# Reviewing a minibinder for the thioesterase TesC

The binder covers a patch of the bacterial long-chain acyl-CoA thioesterase TesC where an exposed β-strand runs beside a helix. The strand offers backbone hydrogen bonds, while the helix presents nonpolar side chains flanked by asparagines and glutamates. The 65-residue minibinder pairs its third strand with the target's strand and lays its own helix against the target's helix.

Target sequence: MDTQIKVRGYHTDLYQHVNNARYLEFLEEARWQLLEDHMDLESFMRGGYLFFVVNINISYRSPARVGDTVTVRSGLKKIGNKSAVIRQQIINKATGTMCVDADVTFVIADTGGRPLKLEADLKDKVMQIPLFEE

Starting binder sequence: GKSLSVSIEDDKGGRVEMEARQDDDGDITVNINFYGPFRFSDKDDRELLYLAVSYLLYLFDLIFQ

Folding the sequences together gives this model.
């Protein structure tokens, strides 16, 4: 799934490059869009399920600048026993250059904050997230 | 190789551990672990995380430049 973001001045540091922490914000926006588009997120949350990020592994490959449009590619990389991984890449739309390559590991928790096994209905709902296309 | 680590704790006992490491290609990879009640979706926790990541990478560049 692709999410497009226009880089504005408030995303950037003194050198007009995107502040490295803002890439985390771009990844988060894309994850919300991914869940909204492919998992009935409203119904899921009403059922008492919470999404928690437990790990991010992010590699910074090249900067984006004011005026660039970046595409965030997102998809399901793997499902484990109690966790799943969404792979995300931030690509400069005009040049095709990779700015960021990241793996984001999340769990689904009950209202008490306890991670749940990804089995049966929960697994089926996570599997609705499109696989990341390499 | 070159690496630098930072740990932060919010006022609710949530904790984040992060490590910046330069790989063989010269690119920087940051690994971030979230523990306890720290919530990436909580606005104050998210802003603290963003500040910490920015500081870690600034220090990494300053030390290993």
């Amino acid at each position: 799934m692709d999410t497009q973001i226009k880089v504005r001045g408030y995303h950037t540091d003194l050198y007009q490059h995107v502040n490295n922490a803002r890439y985390l914000e771009f990844l988060e926006e894309a994850r919300w869009q991914l869940l909204e588009d492919h998992m009935d997120l409203e119904s899921f949350m009403r059922g008492g399920y919470l999404f928690f990020v437990v790990n991010i592994n992010i590699s910074y490959r090249s900067p984006a600048r004011v005026g660039d449009t970046v595409t965030v590619r997102s998809g399901l990389k793997k499902i484990g026993n109690k966790s799943a991984v969404i792979r995300q890449q931030i690509i400069n739309k005009a040049t095709g250059t990779m700015c960021v390559d990241a793996d984001v590991t999340f769990v689904i928790a009950d209202t008490g904050g306890r991670p749940l096994k990804l089995e049966a209905d929960l697994k089926d709902k996570v599997m609705q997230i499109p696989l990341f296309e390499e | 190789g070159k690496s630098l680590s930072v740990s932060i704790e919010d006022d609710k006992g949530g904790r984040v551990e992060m490590e910046a490491r330069q790989d063989d290609d010269g690119d920087i990879t940051v690994n971030i672990n979230f523990y306890g009640p720290f919530r990436f979706s909580d606005k104050d926790d998210r802003e603290l995380l963003y500040l910490a990541v920015s500081y870690l990478l600034y220090l990494f560049d300053l030390i290993f430049q």

All structures and binding effects described here come from computation rather than measurement. Each variant is built on the working design, the best one so far, and is compared with it.

## Leucine in place of Tyr50

Tyr50, on the binder's helix, rests against the target's Ala21, Leu24 and Glu25 and hydrogen bonds to its Glu28. The leucine variant brings a gain in predicted affinity and becomes the working design.

Leu50 keeps the packing and gives up the hydrogen bond. The binder's Phe40 now reaches target Leu24, while its Val30 loses touch with target Tyr60. A compact nonpolar side chain probably fits this helix face well enough to outweigh the lost bond.

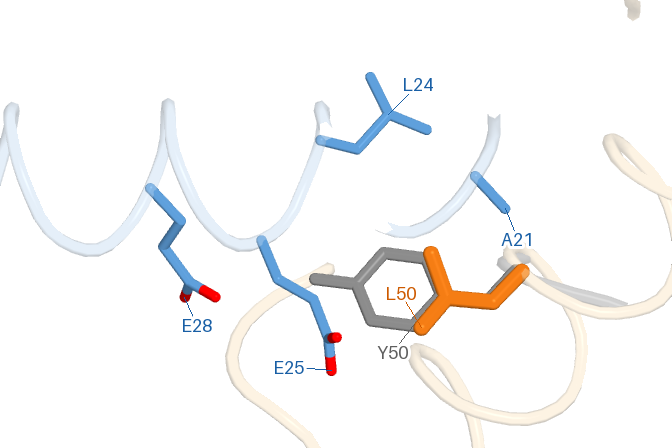
Leucine (orange) in place of the binder's Tyr50 (gray), with target Ala21, Leu24, Glu25 and Glu28 in blue. Only one of the repeated predictions is pictured each time, with dashes for its possible hydrogen bonds; the description keeps to bonds found in a majority of the models.

## Serine in place of Asp27

Asp27, on the binder's third strand, lies against target Arg61 and forms a salt bridge with it. The model says serine leaves the interface about as strong as before, and the working design keeps aspartate.

Ser27 only grazes target Ser59, Tyr60 and Arg61, and binder Val30 regains its contact with Tyr60. The salt bridge may be worth little, as is common for charge pairs exposed to water, or the recovered packing may offset its loss.

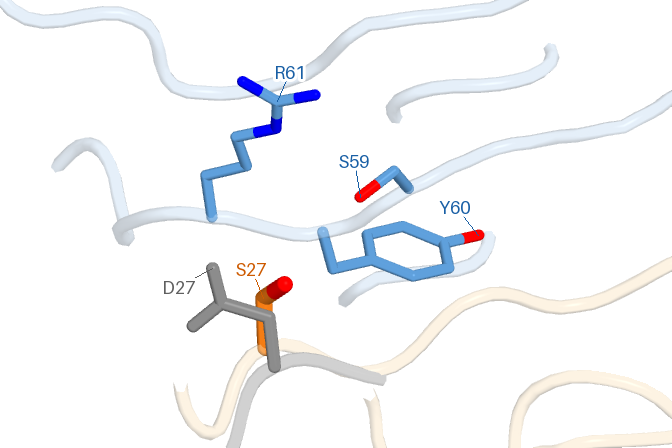
Serine in place of binder Asp27, with target Ser59, Tyr60 and Arg61.

## Isoleucine in place of Asn33, lysine in place of Arg39

The binder's Asn33, on the pairing strand, hydrogen bonds to target Asn55, and its Arg39, in the following loop, leans on target Phe52. When these mutations are modeled together, the complex is destabilized, so neither is kept.

Lys39 still meets Phe52, but Ile33 cannot make the side-chain hydrogen bond and scarcely reaches target Val54 and Asn55. The salt bridge from binder Arg46 to target Glu28 also disappears. Losing these polar contacts is a plausible cause, though the blame cannot be assigned to either mutation alone.

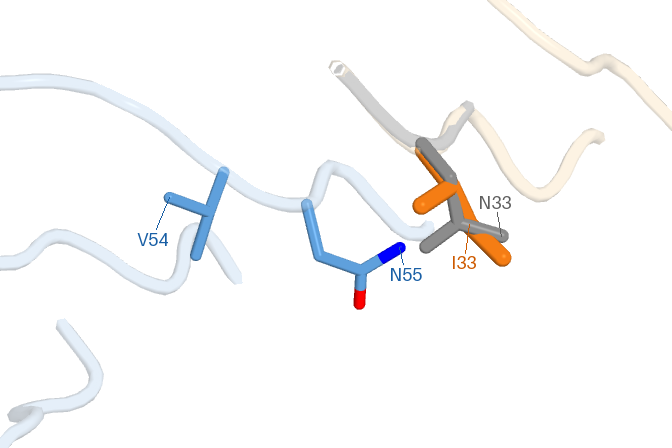
Isoleucine in place of binder Asn33, with target Val54 and Asn55.

## Tyrosine in place of Phe34

Phe34, on the binder's third strand, sets its ring against target Val53, Val54, Asn55 and Ile56, and its backbone pairs with Val54. Tyrosine is expected to weaken binding greatly, and phenylalanine stays.

Tyr34 retains everything except the packing on Asn55, too small a change to explain so large a loss. One possibility is that the added hydroxyl sits in nonpolar surroundings without a hydrogen-bond partner.

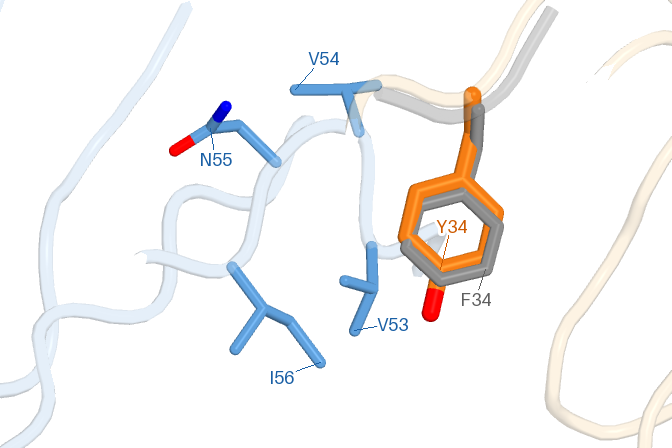
Tyrosine in place of binder Phe34, with target Val53, Val54, Asn55 and Ile56.

## Arginine in place of Ile32

Ile32 sits midway along the binder's pairing strand. Its side chain touches target Leu24 and Ile56, and its backbone hydrogen bonds to target Asn55 and Ile56. The computed verdict on arginine is sharply reduced binding, and the mutation is dropped.

The prediction cannot place this variant reliably on the target, so its contacts are unknown. A long, charged side chain is probably hard to accommodate in the nonpolar space between the target's helix and strand.

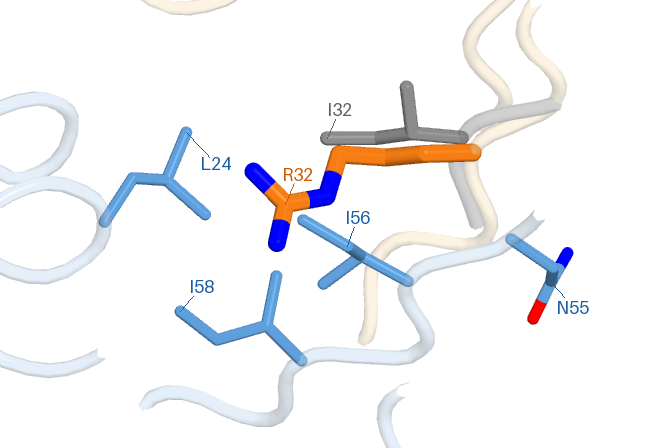
Arginine in place of binder Ile32, overlaid on the earlier design's pose, with target Leu24, Asn55, Ile56 and Ile58.

## Lysine in place of Arg46, asparagine in place of Ser54

On the binder's helix, Arg46 forms salt bridges with target Glu25 and Glu28, and Ser54 hydrogen bonds to target Asn19. This variant shows a gain in predicted affinity, and both mutations join Leu50 in the working design.

Lys46 preserves the salt bridges. Asn54 keeps the bond to Asn19 and adds one to the backbone of target Ala21. The amide's longer reach is an attractive explanation, but lysine may contribute too, and the credit belongs to the pair.

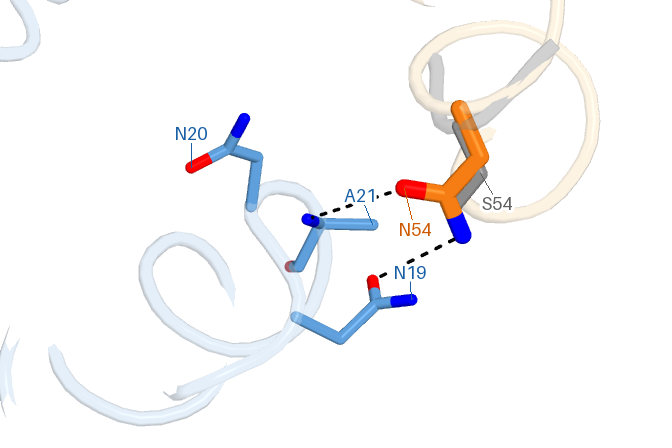
Asparagine in place of binder Ser54, with target Asn19, Asn20 and Ala21.

## Alanine in place of Ser5, tyrosine in place of Phe40

Ser5, on the binder's first strand, has no lasting contact with the target, while the loop residue Phe40 lies against target Leu24 and Glu28. According to the model, the pair leaves the strength of the interface intact. Neither mutation is adopted.

Ala5 likewise has no steady partner. Tyr40 hydrogen bonds to target Glu28 and the backbone of Leu24 and packs against Glu28 and Ile56, while binder Lys46 settles onto target Glu25. The new bonds may only repay the cost of taking the hydroxyl out of water.

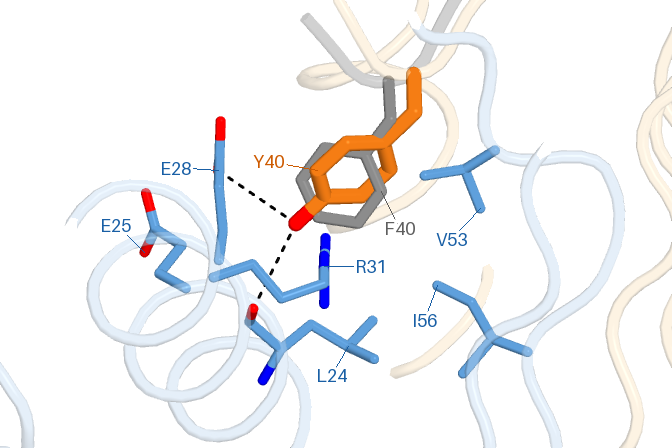
Tyrosine in place of binder Phe40, with target Leu24, Glu28, Ile56 and their neighbors.

## Tryptophan in place of Leu49

Leu49, on the binder's helix, only brushes target Leu24. With tryptophan modeled here, the complex is strongly destabilized, so leucine remains.

Trp49 does pack against Leu24, and the binder's Val30, Val53 and Asn54 gain packing with target Tyr60, Leu24 and Ala21, respectively. However, binder Phe40 loses target Leu24, binder Phe34 loses target Asn55, and binder Lys46 loses its salt bridge to target Glu25. The bulky ring seems to win its place by displacing neighbors whose contacts matter more.

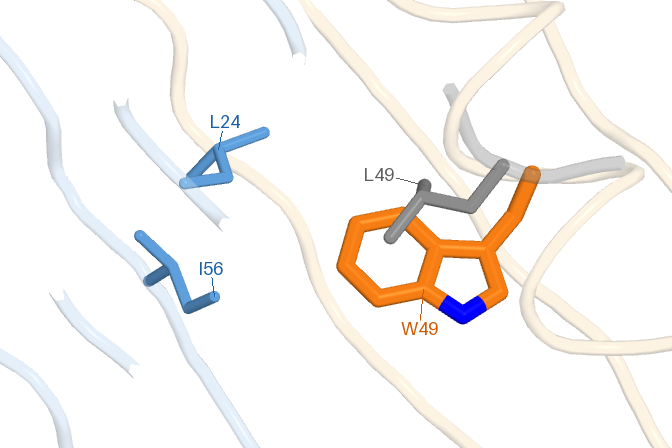
Tryptophan in place of binder Leu49, with target Leu24 and Ile56.

## Tyrosine in place of Val30

Val30, on the binder's third strand, pairs through its backbone with target Ile58. Tyrosine is expected to weaken binding by a wide margin and is not carried forward.

Tyr30 keeps the backbone bond and lays its ring on target Ile58 and Tyr60. Meanwhile binder Leu57 comes off Tyr60, and Asp23, on the binder's second strand, loses a salt bridge to target Arg61. The likely problem is crowding at this end of the interface.

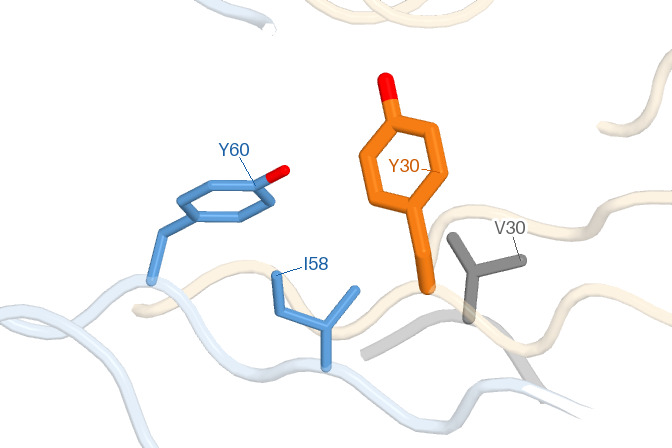
Tyrosine in place of binder Val30, with target Ile58 and Tyr60.

## Valine in place of Phe34, leucine in place of Val53

The binder's Phe34 covers the target strand from Val53 to Ile56, and the binder's own Val53, on its helix, touches target Ala21. The predicted verdict on this pair is essentially unchanged binding, and the working design stands.

Val34 keeps the backbone pairing but packs only against target Val54. Leu53 reaches target Leu24 as well as Ala21, and binder Asn54 loses its bond to the Ala21 backbone. Position 34 may tolerate a smaller nonpolar group better than a hydroxyl-bearing ring, or leucine may make up for the lost packing.

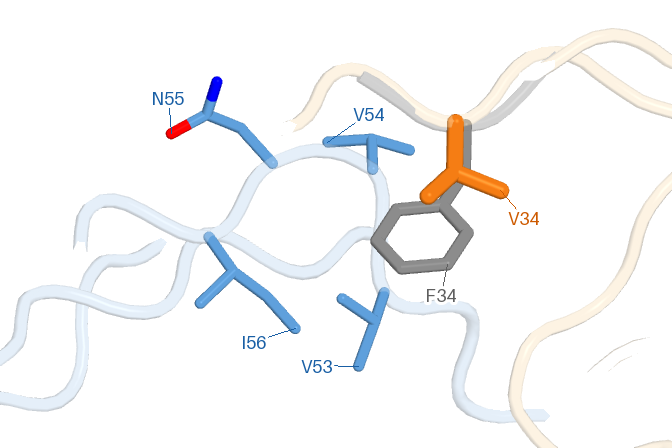
Valine in place of binder Phe34, with target Val53, Val54, Asn55 and Ile56.

## Glutamine in place of Glu47

Glu47 is on the binder's helix and makes no persistent contact with the target. The glutamine variant comes out level in predicted affinity and is set aside.

Gln47 finds no partner either, which suggests that the charge at this position matters little to the interface.

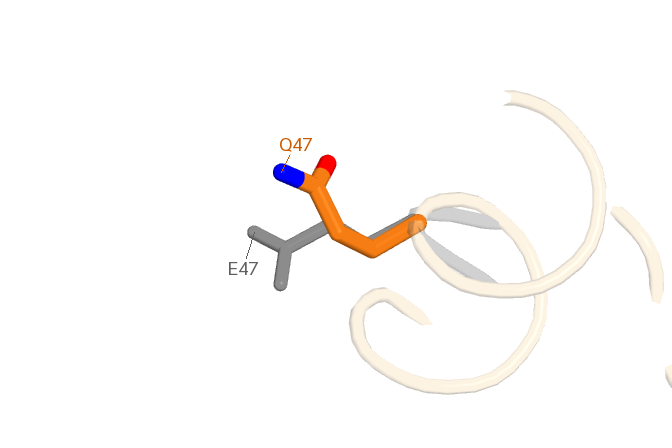
Glutamine in place of binder Glu47, with no target residue near enough to show.

## Threonine in place of Ile28, tyrosine in place of Phe40

Ile28, on the binder's third strand, pairs through its backbone with target Tyr60, and binder Phe40 contacts target Leu24 and Glu28. The model finds the interface about equally strong with these mutations, and neither is retained.

Thr28 keeps the backbone bond. Tyr40 hydrogen bonds to the Leu24 backbone and rests on Glu28. Binder Asp25 gains a salt bridge to target Arg61, and binder Lys46 and Val53 gain packing on target Glu25 and Leu24, respectively. These additions bring no evident net benefit, and position 28 appears to work mainly through its backbone.

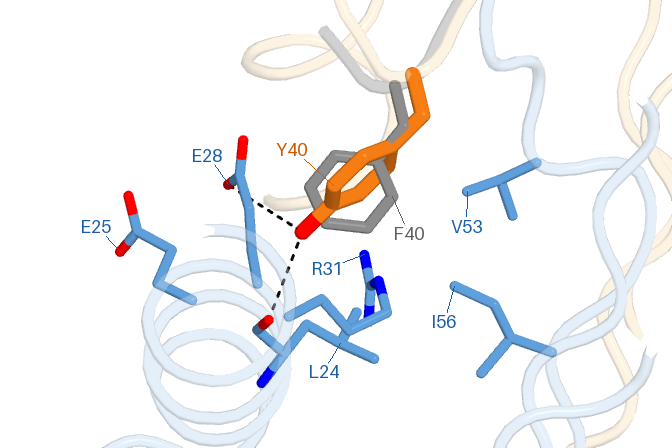
Tyrosine in place of binder Phe40, with target Leu24, Glu25, Glu28 and their neighbors.

## Phenylalanine in place of Ile28, asparagine in place of Lys46

Binder Ile28 supplies the backbone bond to target Tyr60, and binder Lys46 pairs with target Glu25 and Glu28. When the two mutations are modeled, the complex is severely destabilized, and both are discarded.

Phe28 holds the backbone bond, but Asn46 makes no salt bridges and hardly reaches Glu25. The binder also loses Asp23's salt bridge to target Arg61, Thr29's packing on target Ser59 and Asn31's hydrogen bond to target Asn57. Removing the positive charge beside the glutamates could be costly, and the new ring could disturb the paired strands. This variant does not separate the two effects.

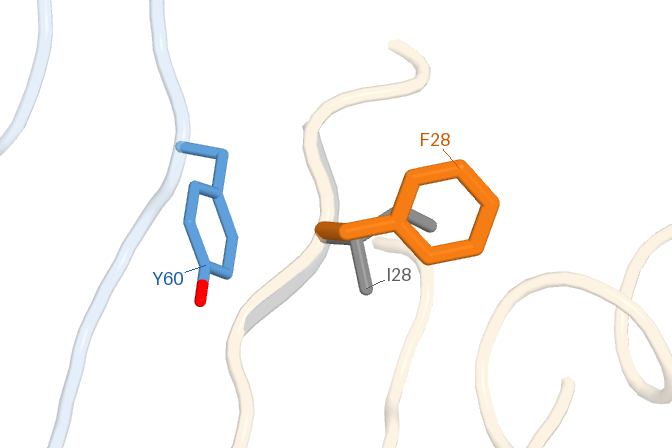
Phenylalanine in place of binder Ile28, with target Tyr60.

## Threonine in place of Asn31, arginine in place of Leu50

Asn31, on the binder's pairing strand, hydrogen bonds to target Asn55 and Asn57, while binder Leu50 sits on target Ala21, Leu24 and Glu25. Together the mutations are expected to weaken binding greatly, so the working design is unchanged.

Thr31 bonds only to Asn57. Arg50 still touches Ala21 and forms a salt bridge with Glu25, but it leaves Leu24 and approaches the like charge of target Arg22. Binder Asp23 loses its salt bridge to target Arg61, and binder Thr29 and Phe34 lose packing on target Ser59 and Asn55, respectively. Repulsion, poorer packing and the missing hydrogen bond may all contribute.

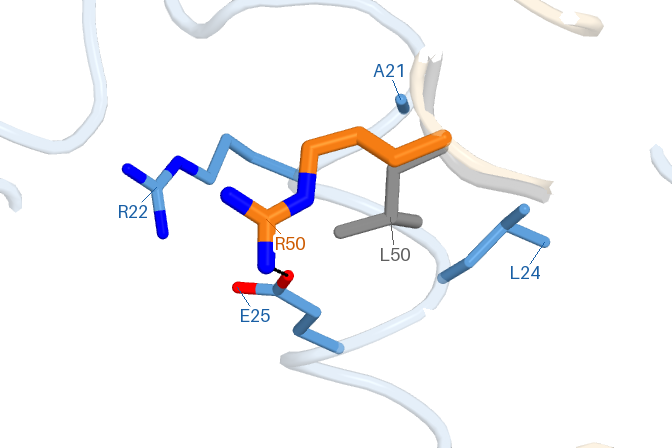
Arginine in place of binder Leu50, with target Ala21, Arg22, Leu24 and Glu25.

## Tyrosine in place of Phe40

Here binder Phe40, the loop residue against target Leu24 and Glu28, is mutated alone. The computed verdict is about the same binding, and phenylalanine is kept.

Tyr40 hydrogen bonds to the Leu24 backbone and contacts the target's Glu28, Val53 and Ile56, while binder Lys46 gains packing on target Glu25. This agrees with the paired variants and suggests that either ring serves equally well.

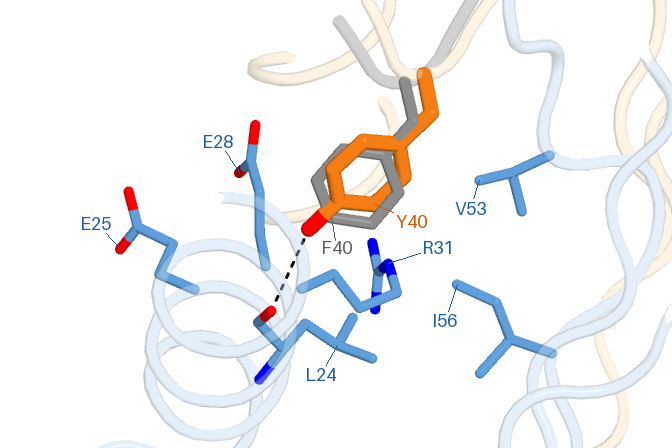
Tyrosine in place of binder Phe40, with target residues including Leu24, Glu28, Val53 and Ile56.

## Glutamate in place of Asp27, threonine in place of Asn31

On the binder's third strand, Asp27 forms a salt bridge with target Arg61, and Asn31 bonds to target Asn55 and Asn57. The variant shows a loss of predicted affinity and is not adopted.

Glu27 keeps the salt bridge and adds a hydrogen bond and packing with target Ser59, and binder Val30 gains target Tyr60. Yet binder Thr29 stops packing on Ser59, binder Asp23 loses Arg61, and Thr31 again misses Asn55. Both variants containing Thr31 fare poorly, which hints that asparagine's reach matters, although neither isolates that mutation.

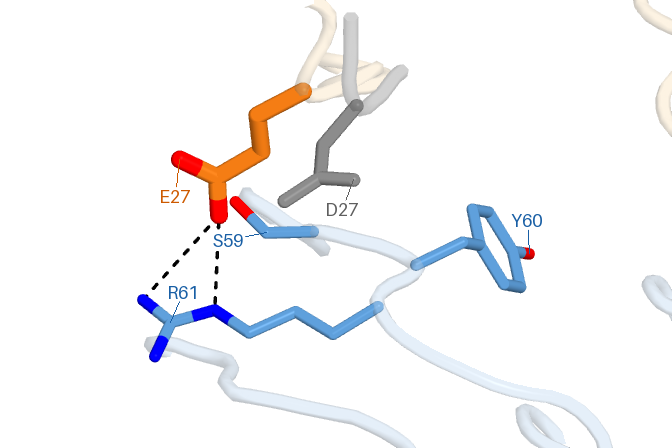
Glutamate in place of binder Asp27, with target Ser59, Tyr60 and Arg61.

## Valine in place of Ile63

Ile63 lies near the end of the binder's helix, with no stable target contact. The model says valine leaves the interface much as it is, and isoleucine stays.

Val63 also makes no regular contact, so trimming this side chain probably has little bearing on the complex.

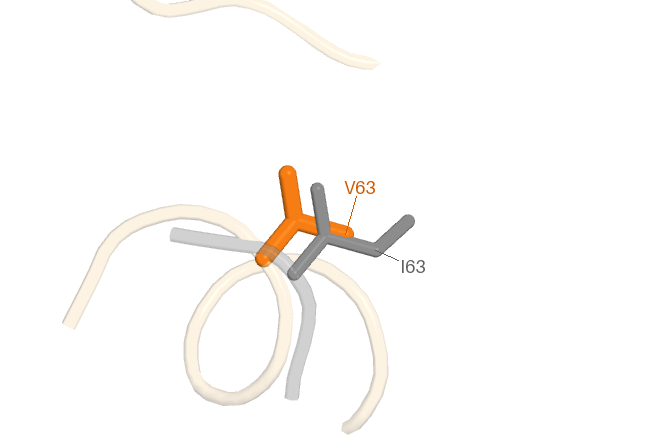
Valine in place of binder Ile63, with no target residue close enough to draw.

## Tyrosine in place of Arg39, methionine in place of Leu57

The binder's loop residue Arg39 leans on target Phe52, and its helix residue Leu57 touches target Asn20 and Tyr60. When this pair is modeled, the stability of the complex is largely unaffected, and neither mutation is taken up.

Tyr39 and Met57 keep the same partners, and binder Val30 gains contact with Tyr60. Both sites seem to accept other side chains that offer comparable packing surface.

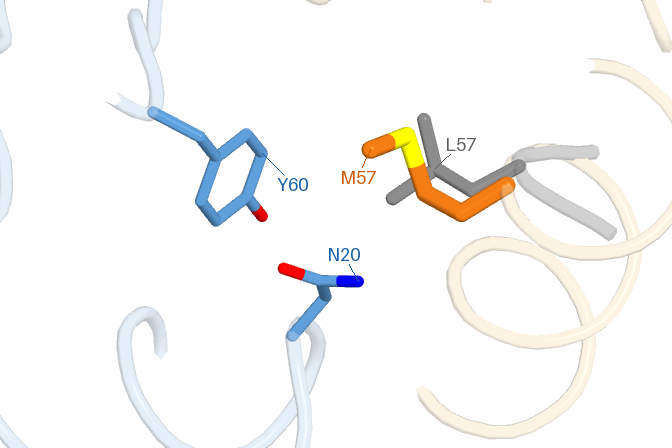
Methionine in place of binder Leu57, with target Asn20 and Tyr60.

## Valine in place of Ile28, aspartate in place of Asn33

Binder Ile28 pairs with the backbone of target Tyr60, and binder Asn33 hydrogen bonds to target Asn55. These mutations are expected to leave binding about as it is, and the working design stands.

Val28 and Asp33 preserve those bonds. Aspartate resembles asparagine in shape and can still accept a hydrogen bond, which may explain why this variant is tolerated while the one containing Ile33 is not.

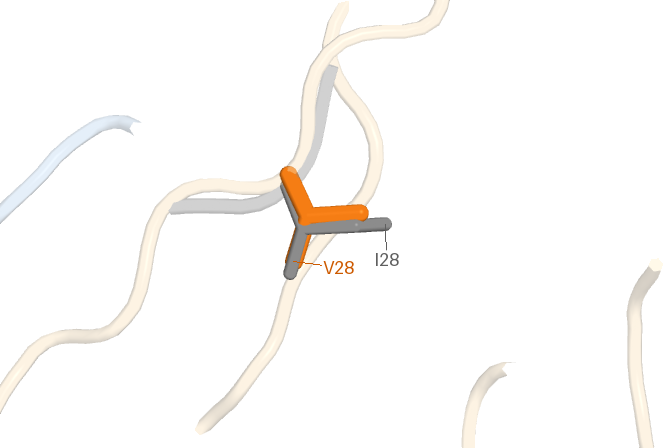
Valine in place of binder Ile28, with no target residue near enough to appear.

## The final design and what the target wants

The best design carries leucine in place of Tyr50, lysine in place of Arg46 and asparagine in place of Ser54. Its predicted binding is far better than the starting design's, and its interface is modeled with confidence.

Final binder sequence: GKSLSVSIEDDKGGRVEMEARQDDDGDITVNINFYGPFRFSDKDDKELLLLAVNYLLYLFDLIFQ

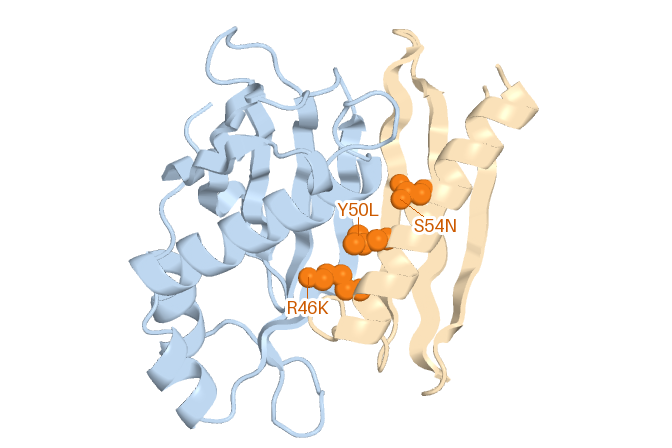
The whole final complex, with the target in pale blue, the binder in pale orange and the side chains that differ from the start as orange spheres.

The predictions favor a binder strand whose positions 28, 30, 32 and 34 pair with the backbones of target Tyr60, Ile58, Ile56 and Val54. They prefer a small side chain at 30 and nonpolar ones at 32 and 34, as valine, isoleucine and phenylalanine provide. Between these, polar side chains at 29, 31 and 33 hydrogen bond to target Ser59, Asn57 and Asn55. Binder Asp27's salt bridge to target Arg61 looks dispensable, whereas Asp23's is missing from several poorer variants, though it is never tested alone.

Against the target's helix, the favored binder has leucine at 50 to cover Ala21 and Leu24, a positive charge at 46 beside Glu25 and Glu28, and asparagine at 54 reaching Asn19 and the Ala21 backbone. The evidence for 46 and 54 comes only from paired mutations. Phenylalanine or tyrosine suits binder position 40, and leucine or methionine suits 57.

The predictions argue against a charge at binder position 32, tyrosine at 34 and bulky rings at 30 or 49. Less directly, they disfavor arginine at 50 and the loss of polar contacts at 31, 33 or 46. On this surface they favor side chains that fit without displacing their neighbors, and extra contacts alone are no guide to better predicted binding.